# Side-chain swaps in a minibinder for a NinX family phage protein

The starting design was an 88-residue helical minibinder, modelled against a NinX family phage protein from *Pseudomonas yamanorum*.

Target sequence: MGRRLMGKVAVKELNGWKLDYAVAHYIYKRPCTFYPAYGTFLQPFTMKTRDGDVEFSPTSKWSDAGSLITMEGVNLLKVDMGWKAYVDGHDAHTDPFPLPAVMRAVLSANGHVECEIPYMD

Starting binder sequence: MSEPLRELVRMVENLGLAPALKELAKRYGVRAEGLSDAEFLRRVLSAASPSDREWFLKKALLGAKQHGVEVDEERVRRAIERVARERQ

Backbone model:
Amino acid sequence: MGRRLMGKVAVKELNGWKLDYAVAHYIYKRPCTFYPAYGTFLQPFTMKTRDGDVEFSPTSKWSDAGSLITMEGVNLLKVDMGWKAYVDGHDAHTDPFPLPAVMRAVLSANGHVECEIPYMD
Amino acid sequence: MSEPLRELVRMVENLGLAPALKELAKRYGVRAEGLSDAEFLRRVLSAASPSDREWFLKKALLGAKQHGVEVDEERVRRAIERVARERQ
Repeated sequence: MGRRLMGKVAVKELNGWKLDYAVAHYIYKRPCTFYPAYGTFLQPFTMKTRDGDVEFSPTSKWSDAGSLITMEGVNLLKVDMGWKAYVDGHDAHTDPFPLPAVMRAVLSANGHVECEIPYMD
Repeated sequence: MSEPLRELVRMVENLGLAPALKELAKRYGVRAEGLSDAEFLRRVLSAASPSDREWFLKKALLGAKQHGVEVDEERVRRAIERVARERQ
């Protein structure tokens, strides 16, 4: 397997699978396997767990996100523009969708301002 | 990419709609290989019957409710119908 191109993306700019990957890699510190880009919709990687490789989508799937909310102590508030998420003492993030806000807050609480993300195109 | 298609891609991405879309893709024989996510979505909606597009709309509305996102049902219905017709 050849070297994949990497680029820095600000946490506030992360969305979709890139945000999902950032959580898998930087919070769970798990190896991720990438697949050739095809439209199996929106998730070009799997996360390695003790029970095998799994799809991981905390930005769109509550069952993937719920433990992170409790483990990291995330505050999640409905606001006029959508949702605001933060961990006490760390940067807040606002988004129309709740789970992207939560995941950015988790990354910020763990000291990340930018993340290295592989490019798929 | 059209604005309705962009909006629907964001909804699939963030409201957990990928399984519903993949079910429709399977039913209508739409293969994802070589397609961007937007092209895949467009082809699936274009191939789907009116009743299956309505089913997908209901899935989108449920997803929005489950994620606490307000959506206008008629705007989403119109977006689905516009995208379905883009490649006639």

The binder sat across two patches. Its Val9, Val12 and Glu13 (helix 1), Leu21 (helix 2), and Asp37, Phe40 and Leu41 (helix 3) gathered around Phe41, on a target loop. At the other patch, binder Asn14, Leu15 and Val69 rested on target Phe97, while binder Gln66, His67 and Gly68, where helix 4 runs into a loop, hydrogen-bonded to target Trp62 and Trp83.

All structures and binding changes here were predicted by computation, and none was checked by experiment. Each design was made from the best one so far, the incumbent, and compared with it. Swaps always refer to binder residues.

## Design 1: Asn14Ser

Asn14Ser had an essentially neutral predicted effect, and the starting design remained the incumbent. Serine packed on target Phe97 as asparagine had, suggesting that the amide added little at this helix 1 position.

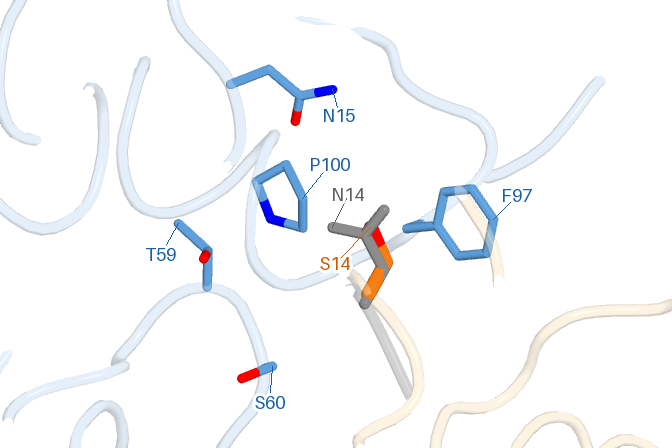
Asn14Ser near target Asn15, Ser60 and Phe97, with the old side chain in gray, the new one in orange and target residues in blue. Each close-up shows one of several predicted models, with close polar atoms joined by dashes; only those that persist from model to model count as bonds in the text.

## Design 2: Asp37Glu

Asp37Glu brought neither a predicted gain nor a loss and was not kept. The longer acid on helix 3 preserved both the charge and the packing on target Phe41, without finding a new partner.

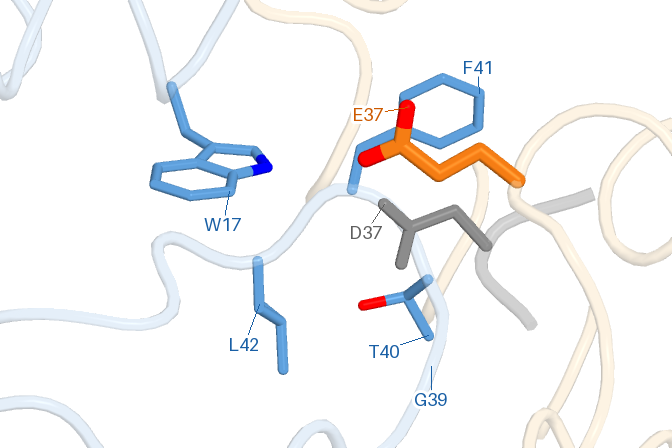
Asp37Glu beside target Gly39, Thr40 and Phe41.

## Design 3: His67Leu

His67Leu caused a large predicted loss. Histidine had lain against target Ser60, Trp62 and Pro98, hydrogen-bonding to Trp62. Leucine kept a backbone bond to Trp62 but no longer reached Pro98, and binder Gly68 lost its bond to target Trp83. A flat, polar ring seemed to fit here better than a branched hydrocarbon.

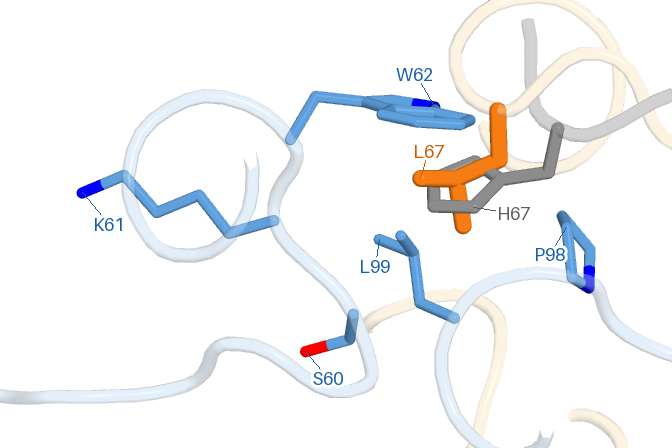
His67Leu among target Ser60, Trp62 and Pro98.

## Design 4: Gly16Leu and His67Ser

Gly16Leu with His67Ser made a poorer predicted binder. Leucine, in the loop after helix 1, packed on target Ser60, which glycine had only grazed. Serine at 67, however, gave up the histidine's hydrogen bond and merely brushed target Trp62 and Pro98. Removing the ring was a plausible cause, although neither swap was tested alone.

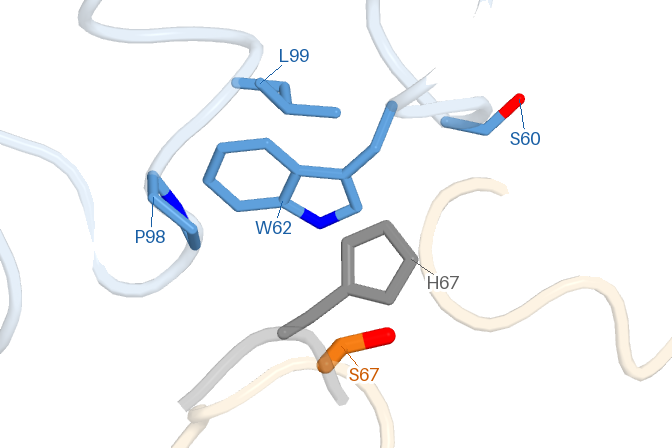
His67Ser with target Ser60, Trp62 and Pro98.

## Design 5: Arg10Glu and Gly68Ala

Together, Arg10Glu and Gly68Ala were computed to be strongly unfavorable. Arginine, on helix 1, had lightly touched target Asn15 and Phe97, and glutamate grazed only Phe97. Alanine retained the backbone bond to target Trp83 and added packing on it. These small contact changes did not explain so large a loss or show which swap caused it.

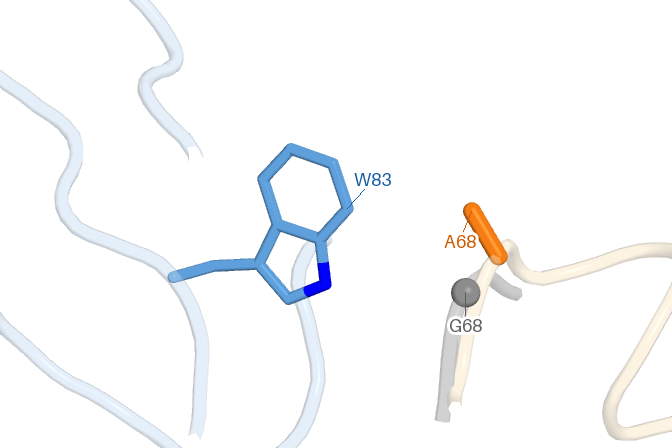
Gly68Ala next to target Trp83.

## Design 6: Asn14Ser and Gln66Asp

Pairing Asn14Ser with Gln66Asp gave a predicted gain, and this design became the incumbent. Ser14 still packed on target Phe97, and Asp66 made the same backbone bond to target Trp62 as glutamine. The visible change lay elsewhere: binder Arg10 now packed on target Asn15 and hydrogen-bonded to it, despite lying near the like charge of target Arg104.

Asn14Ser alone had been neutral, which pointed to Asp66 or to the combination, but the contacts at the swapped positions offered no explanation.

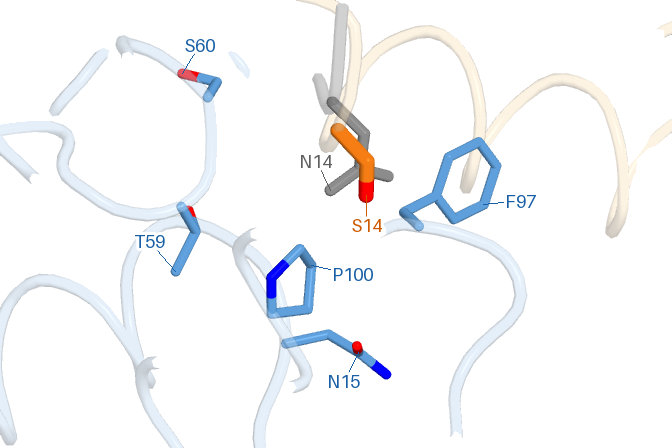
Asn14Ser near target Asn15, Ser60 and Phe97.

## Design 7: Val9Lys and Glu13Leu

The predicted effect of Val9Lys with Glu13Leu was strongly negative. Both original helix 1 residues had packed on target Phe41, and Glu13 also on target Gly16. The variant could not be placed reliably on the target. A charge at a hydrophobic contact, or a hydrocarbon in place of the acid, could each have been responsible.

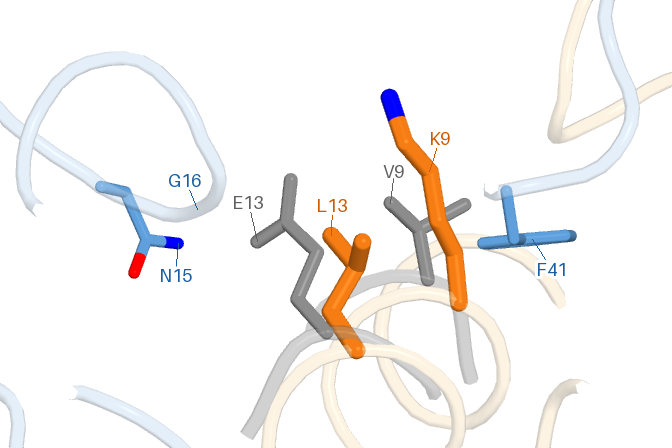
Val9Lys and Glu13Leu with target Asn15, Gly16 and Phe41.

## Design 8: Asp37Arg and Leu41Trp

With Asp37Arg and Leu41Trp, the design was a much poorer predicted binder. In the incumbent, Asp37 hydrogen-bonded to the backbone of target Thr40 and Phe41, and binder Leu41 packed on that same phenylalanine. No trustworthy binding position emerged. Two bulkier residues on helix 3 may have crowded the target loop, and arginine could not accept hydrogen bonds as aspartate does.

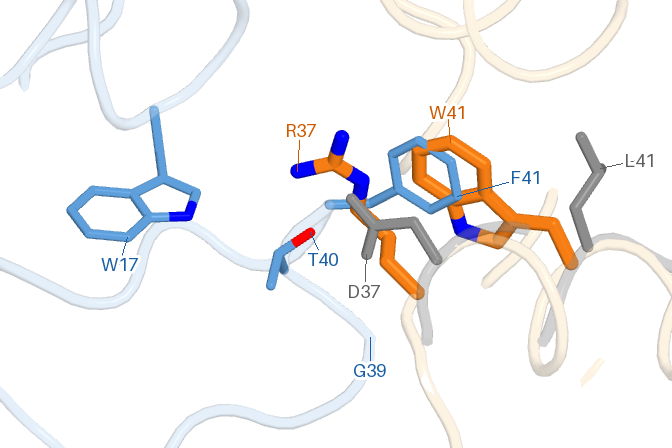
Asp37Arg and Leu41Trp laid onto the earlier design's pose, beside target Gly39, Thr40 and Phe41.

## Design 9: Val69Leu

Val69Leu led to a large predicted loss. Valine, in the loop after helix 4, had packed on target Phe97, whereas the leucine variant had no dependable placement. Both residues are hydrophobic, so the likely problem was shape: leucine is longer and branches farther from the backbone.

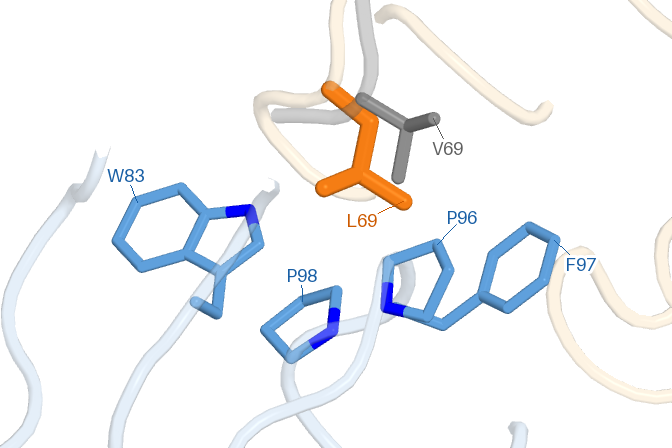
Val69Leu laid onto the earlier design's pose, near target Trp83, Phe97 and Pro98.

## Design 10: Glu13Asp

Glu13Asp was computed to be highly unfavorable. Glutamate had packed on target Gly16 and Phe41, and shortening it left the modelled complex uncertain. The charge was unchanged, so the loss may have reflected reduced reach, or aspartate's weaker tendency to form a helix.

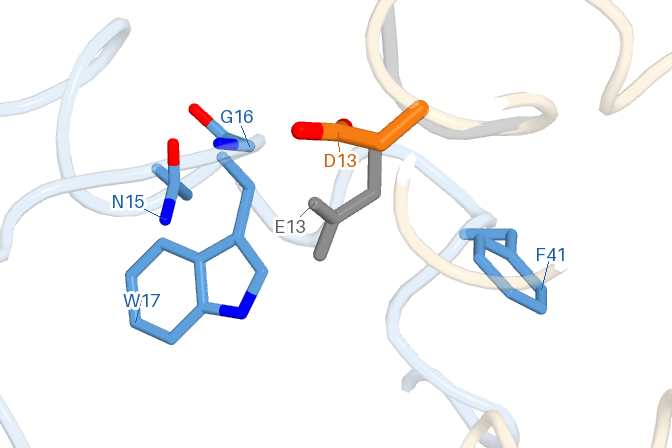
Glu13Asp laid onto the earlier design's pose, with target Asn15, Gly16 and Phe41.

## Design 11: Gly68Ile

Gly68Ile had a negative predicted effect. Isoleucine kept the backbone bond to target Trp83 and packed against that residue, but neighboring binder His67 lost its packing on target Ser60 and Pro98. The added bulk appeared to gain a local contact at the expense of the histidine's fit.

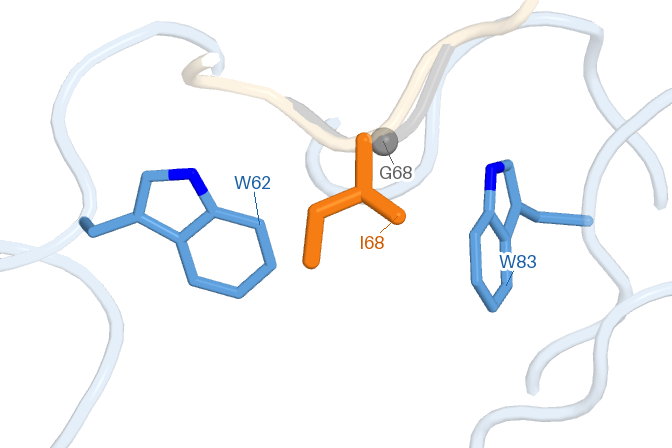
Gly68Ile with target Trp62 and Trp83.

## Design 12: Arg10Asp

Arg10Asp produced a much poorer predicted binder. In the incumbent, arginine hydrogen-bonded to target Asn15, packed on Asn15 and Phe97, and formed a salt bridge with target Asp95. The variant's position could not be modelled with confidence. A short acid would lack that reach and could repel Asp95, apparently outweighing any benefit from removing a positive charge near target Arg104.

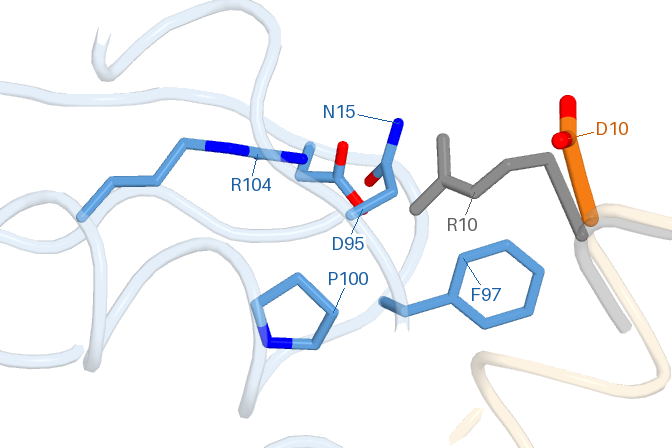
Arg10Asp laid onto the earlier design's pose, among target Asn15, Asp95, Phe97 and Arg104.

## Design 13: Val9Ile

Val9Ile yielded a predicted gain and was carried forward, with Ser14 and Asp66, in the new incumbent. Isoleucine packed on target Phe41 just as valine had. Its extra carbon probably filled the space beside the aromatic ring more completely, while keeping valine's branching close to the backbone.

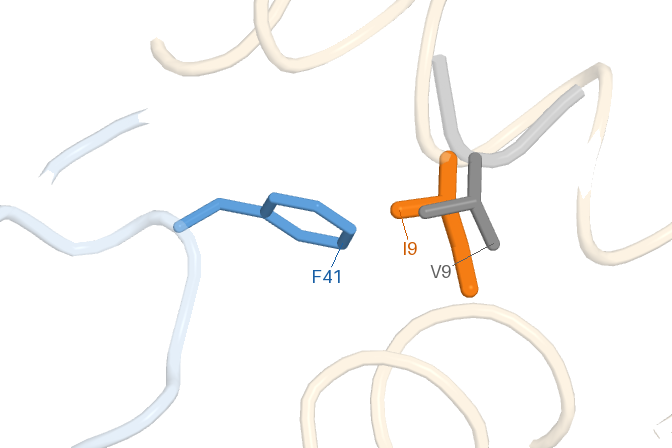
Val9Ile against target Phe41.

## Design 14: Glu13Asp

Repeated on the Ile9 incumbent, Glu13Asp again caused a large predicted loss. Glutamate's packing on target Gly16 and Phe41 gave way to an uncertain complex, as in Design 10. The larger residue one helical turn away did not make up for the shorter acid.

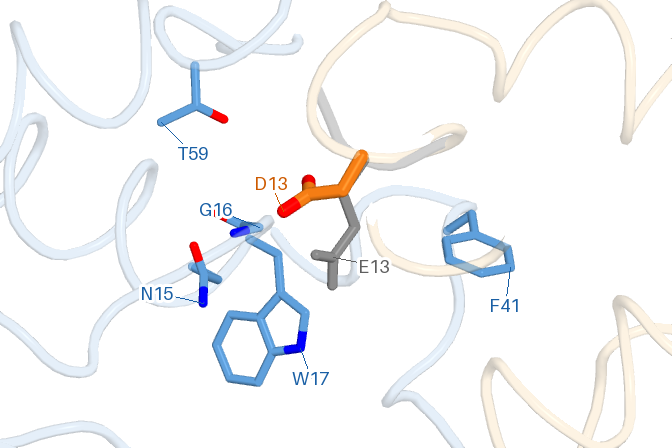
Glu13Asp laid onto the earlier design's pose, near target Gly16, Trp17 and Phe41.

## Design 15: Met11Val

For Met11Val, the predicted effect was sharply negative. Methionine had packed on target Phe97 from helix 1, and the variant found no convincing position on the target. Valine may have been too short to replace a long, flexible chain against the ring, and it is also less suited to a helix.

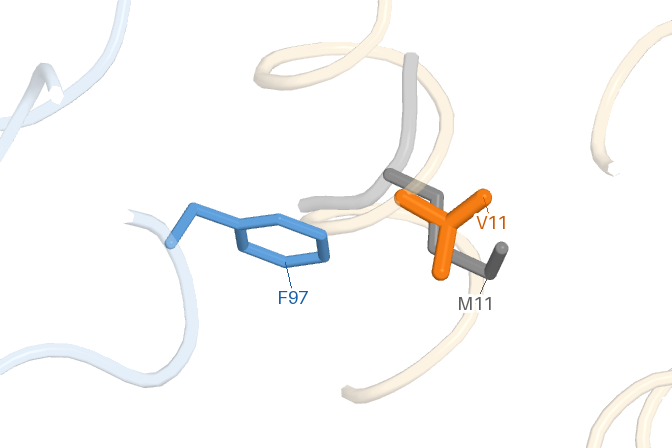
Met11Val beside target Phe97.

## Design 16: Ser14Gly and Asp37Glu

Ser14Gly combined with Asp37Glu was computed to be very unfavorable. Glycine only skimmed target Phe97, on which serine had packed. Glutamate packed on target Gly39 and Phe41 but lacked aspartate's hydrogen bonds to the target backbone. Binder Arg10 also lost its links to target Asn15 and Asp95, although binder Ala18 gained contact with target Phe41.

Asp37Glu had been neutral in the starting design, where Asp37 did not make those bonds. It may have cost more here, or glycine may have loosened helix 1.

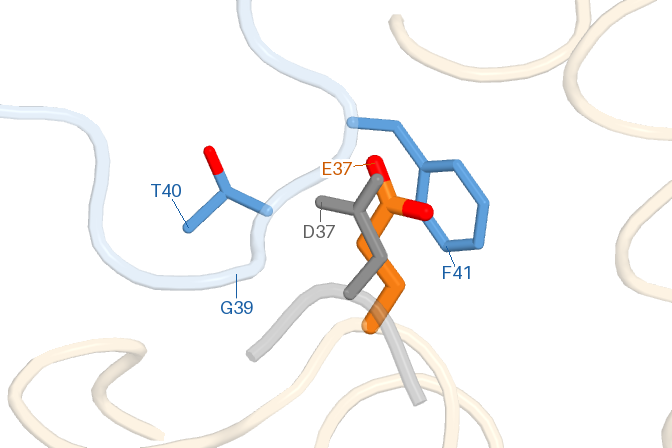
Asp37Glu with target Gly39, Thr40 and Phe41.

## Design 17: Glu13Asp and Phe40Ile

A large predicted loss followed Glu13Asp with Phe40Ile. Binder Glu13 and Phe40 had both packed on target Phe41, and the variant had no reliable placement. Glu13Asp alone had already been this damaging, so the result said little about replacing the aromatic ring on helix 3.

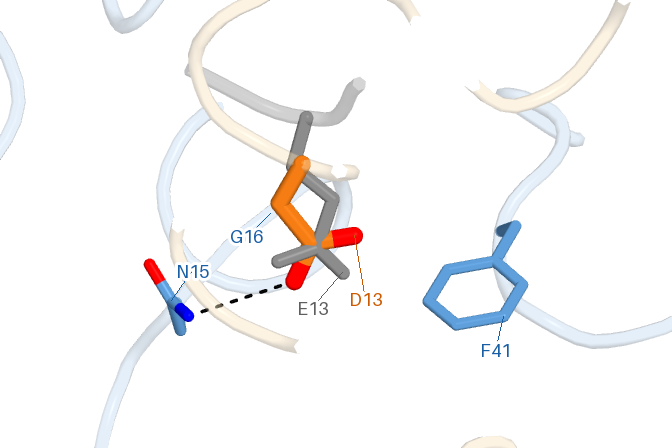
Glu13Asp near target Asn15, Gly16 and Phe41.

## Design 18: Arg10Ser and Asp37Tyr

Arg10Ser with Asp37Tyr made a far poorer predicted binder, and its position on the target was unresolved. Serine could not form arginine's salt bridge with target Asp95, and tyrosine was unlikely to reproduce aspartate's bonds to the backbone of target Thr40 and Phe41. Polar anchors at both patches changed at once, so their contributions could not be separated.

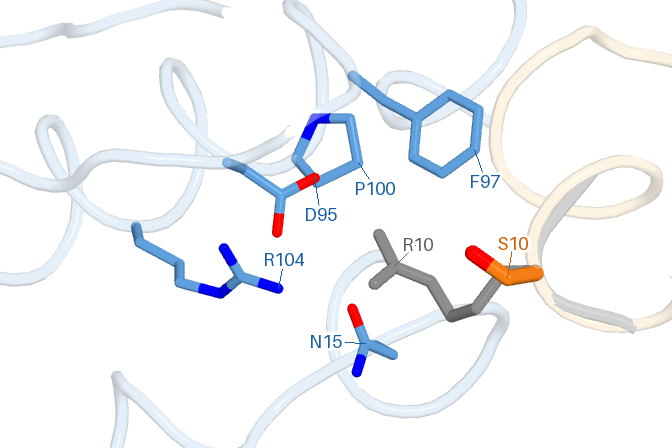
Arg10Ser laid onto the earlier design's pose, among target Asn15, Asp95, Phe97 and Arg104.

## The final design

The best overall was Design 13, carrying Val9Ile, Asn14Ser and Gln66Asp. It was a much better predicted binder than the starting design, and its interface was modelled with confidence.

Final binder sequence: MSEPLRELIRMVESLGLAPALKELAKRYGVRAEGLSDAEFLRRVLSAASPSDREWFLKKALLGAKDHGVEVDEERVRRAIERVARERQ

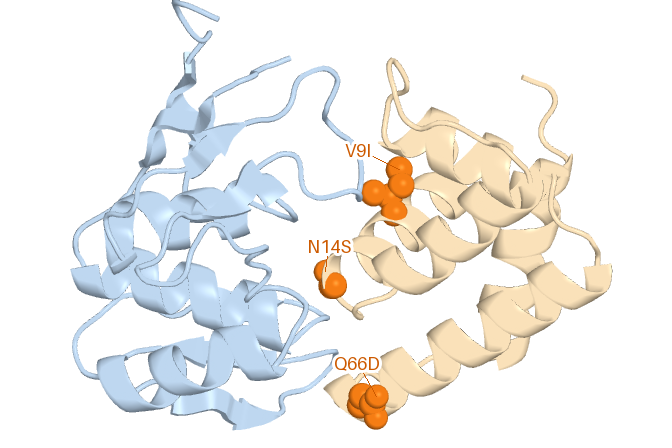
The final complex, with the target in pale blue, the binder in pale orange and the side chains that differ from the start as orange spheres.

## What this target wants from a binder

The predictions favored a close-fitting, largely hydrophobic cradle for target Phe41, formed by binder Ile9, Val12, Leu21, Phe40 and Leu41, with isoleucine preferred over valine at 9. At its rim, they favored glutamate over aspartate at 13, and designs that retained Asp37 for bonding to the target loop's backbone.

Around target Phe97, they favored methionine at binder position 11 and valine at 69, with serine or asparagine tolerated at 14. The long, positive Arg10 tied this patch to target Asn15 and Asp95. Near target Trp62 and Trp83, the preferred arrangement was histidine at 67 and glycine at 68. Asp66 was favored together with Ser14 but was never tested alone.

The predictions argued against an acid at 10, shorter side chains at 11 or 13, removal of the ring at 67, and added bulk at 68 or 69. Bulky residues at 37 were also disfavored, though only seen alongside other swaps. Even conservative swaps could bring large predicted losses, so length and shape appeared to matter as much as chemical class.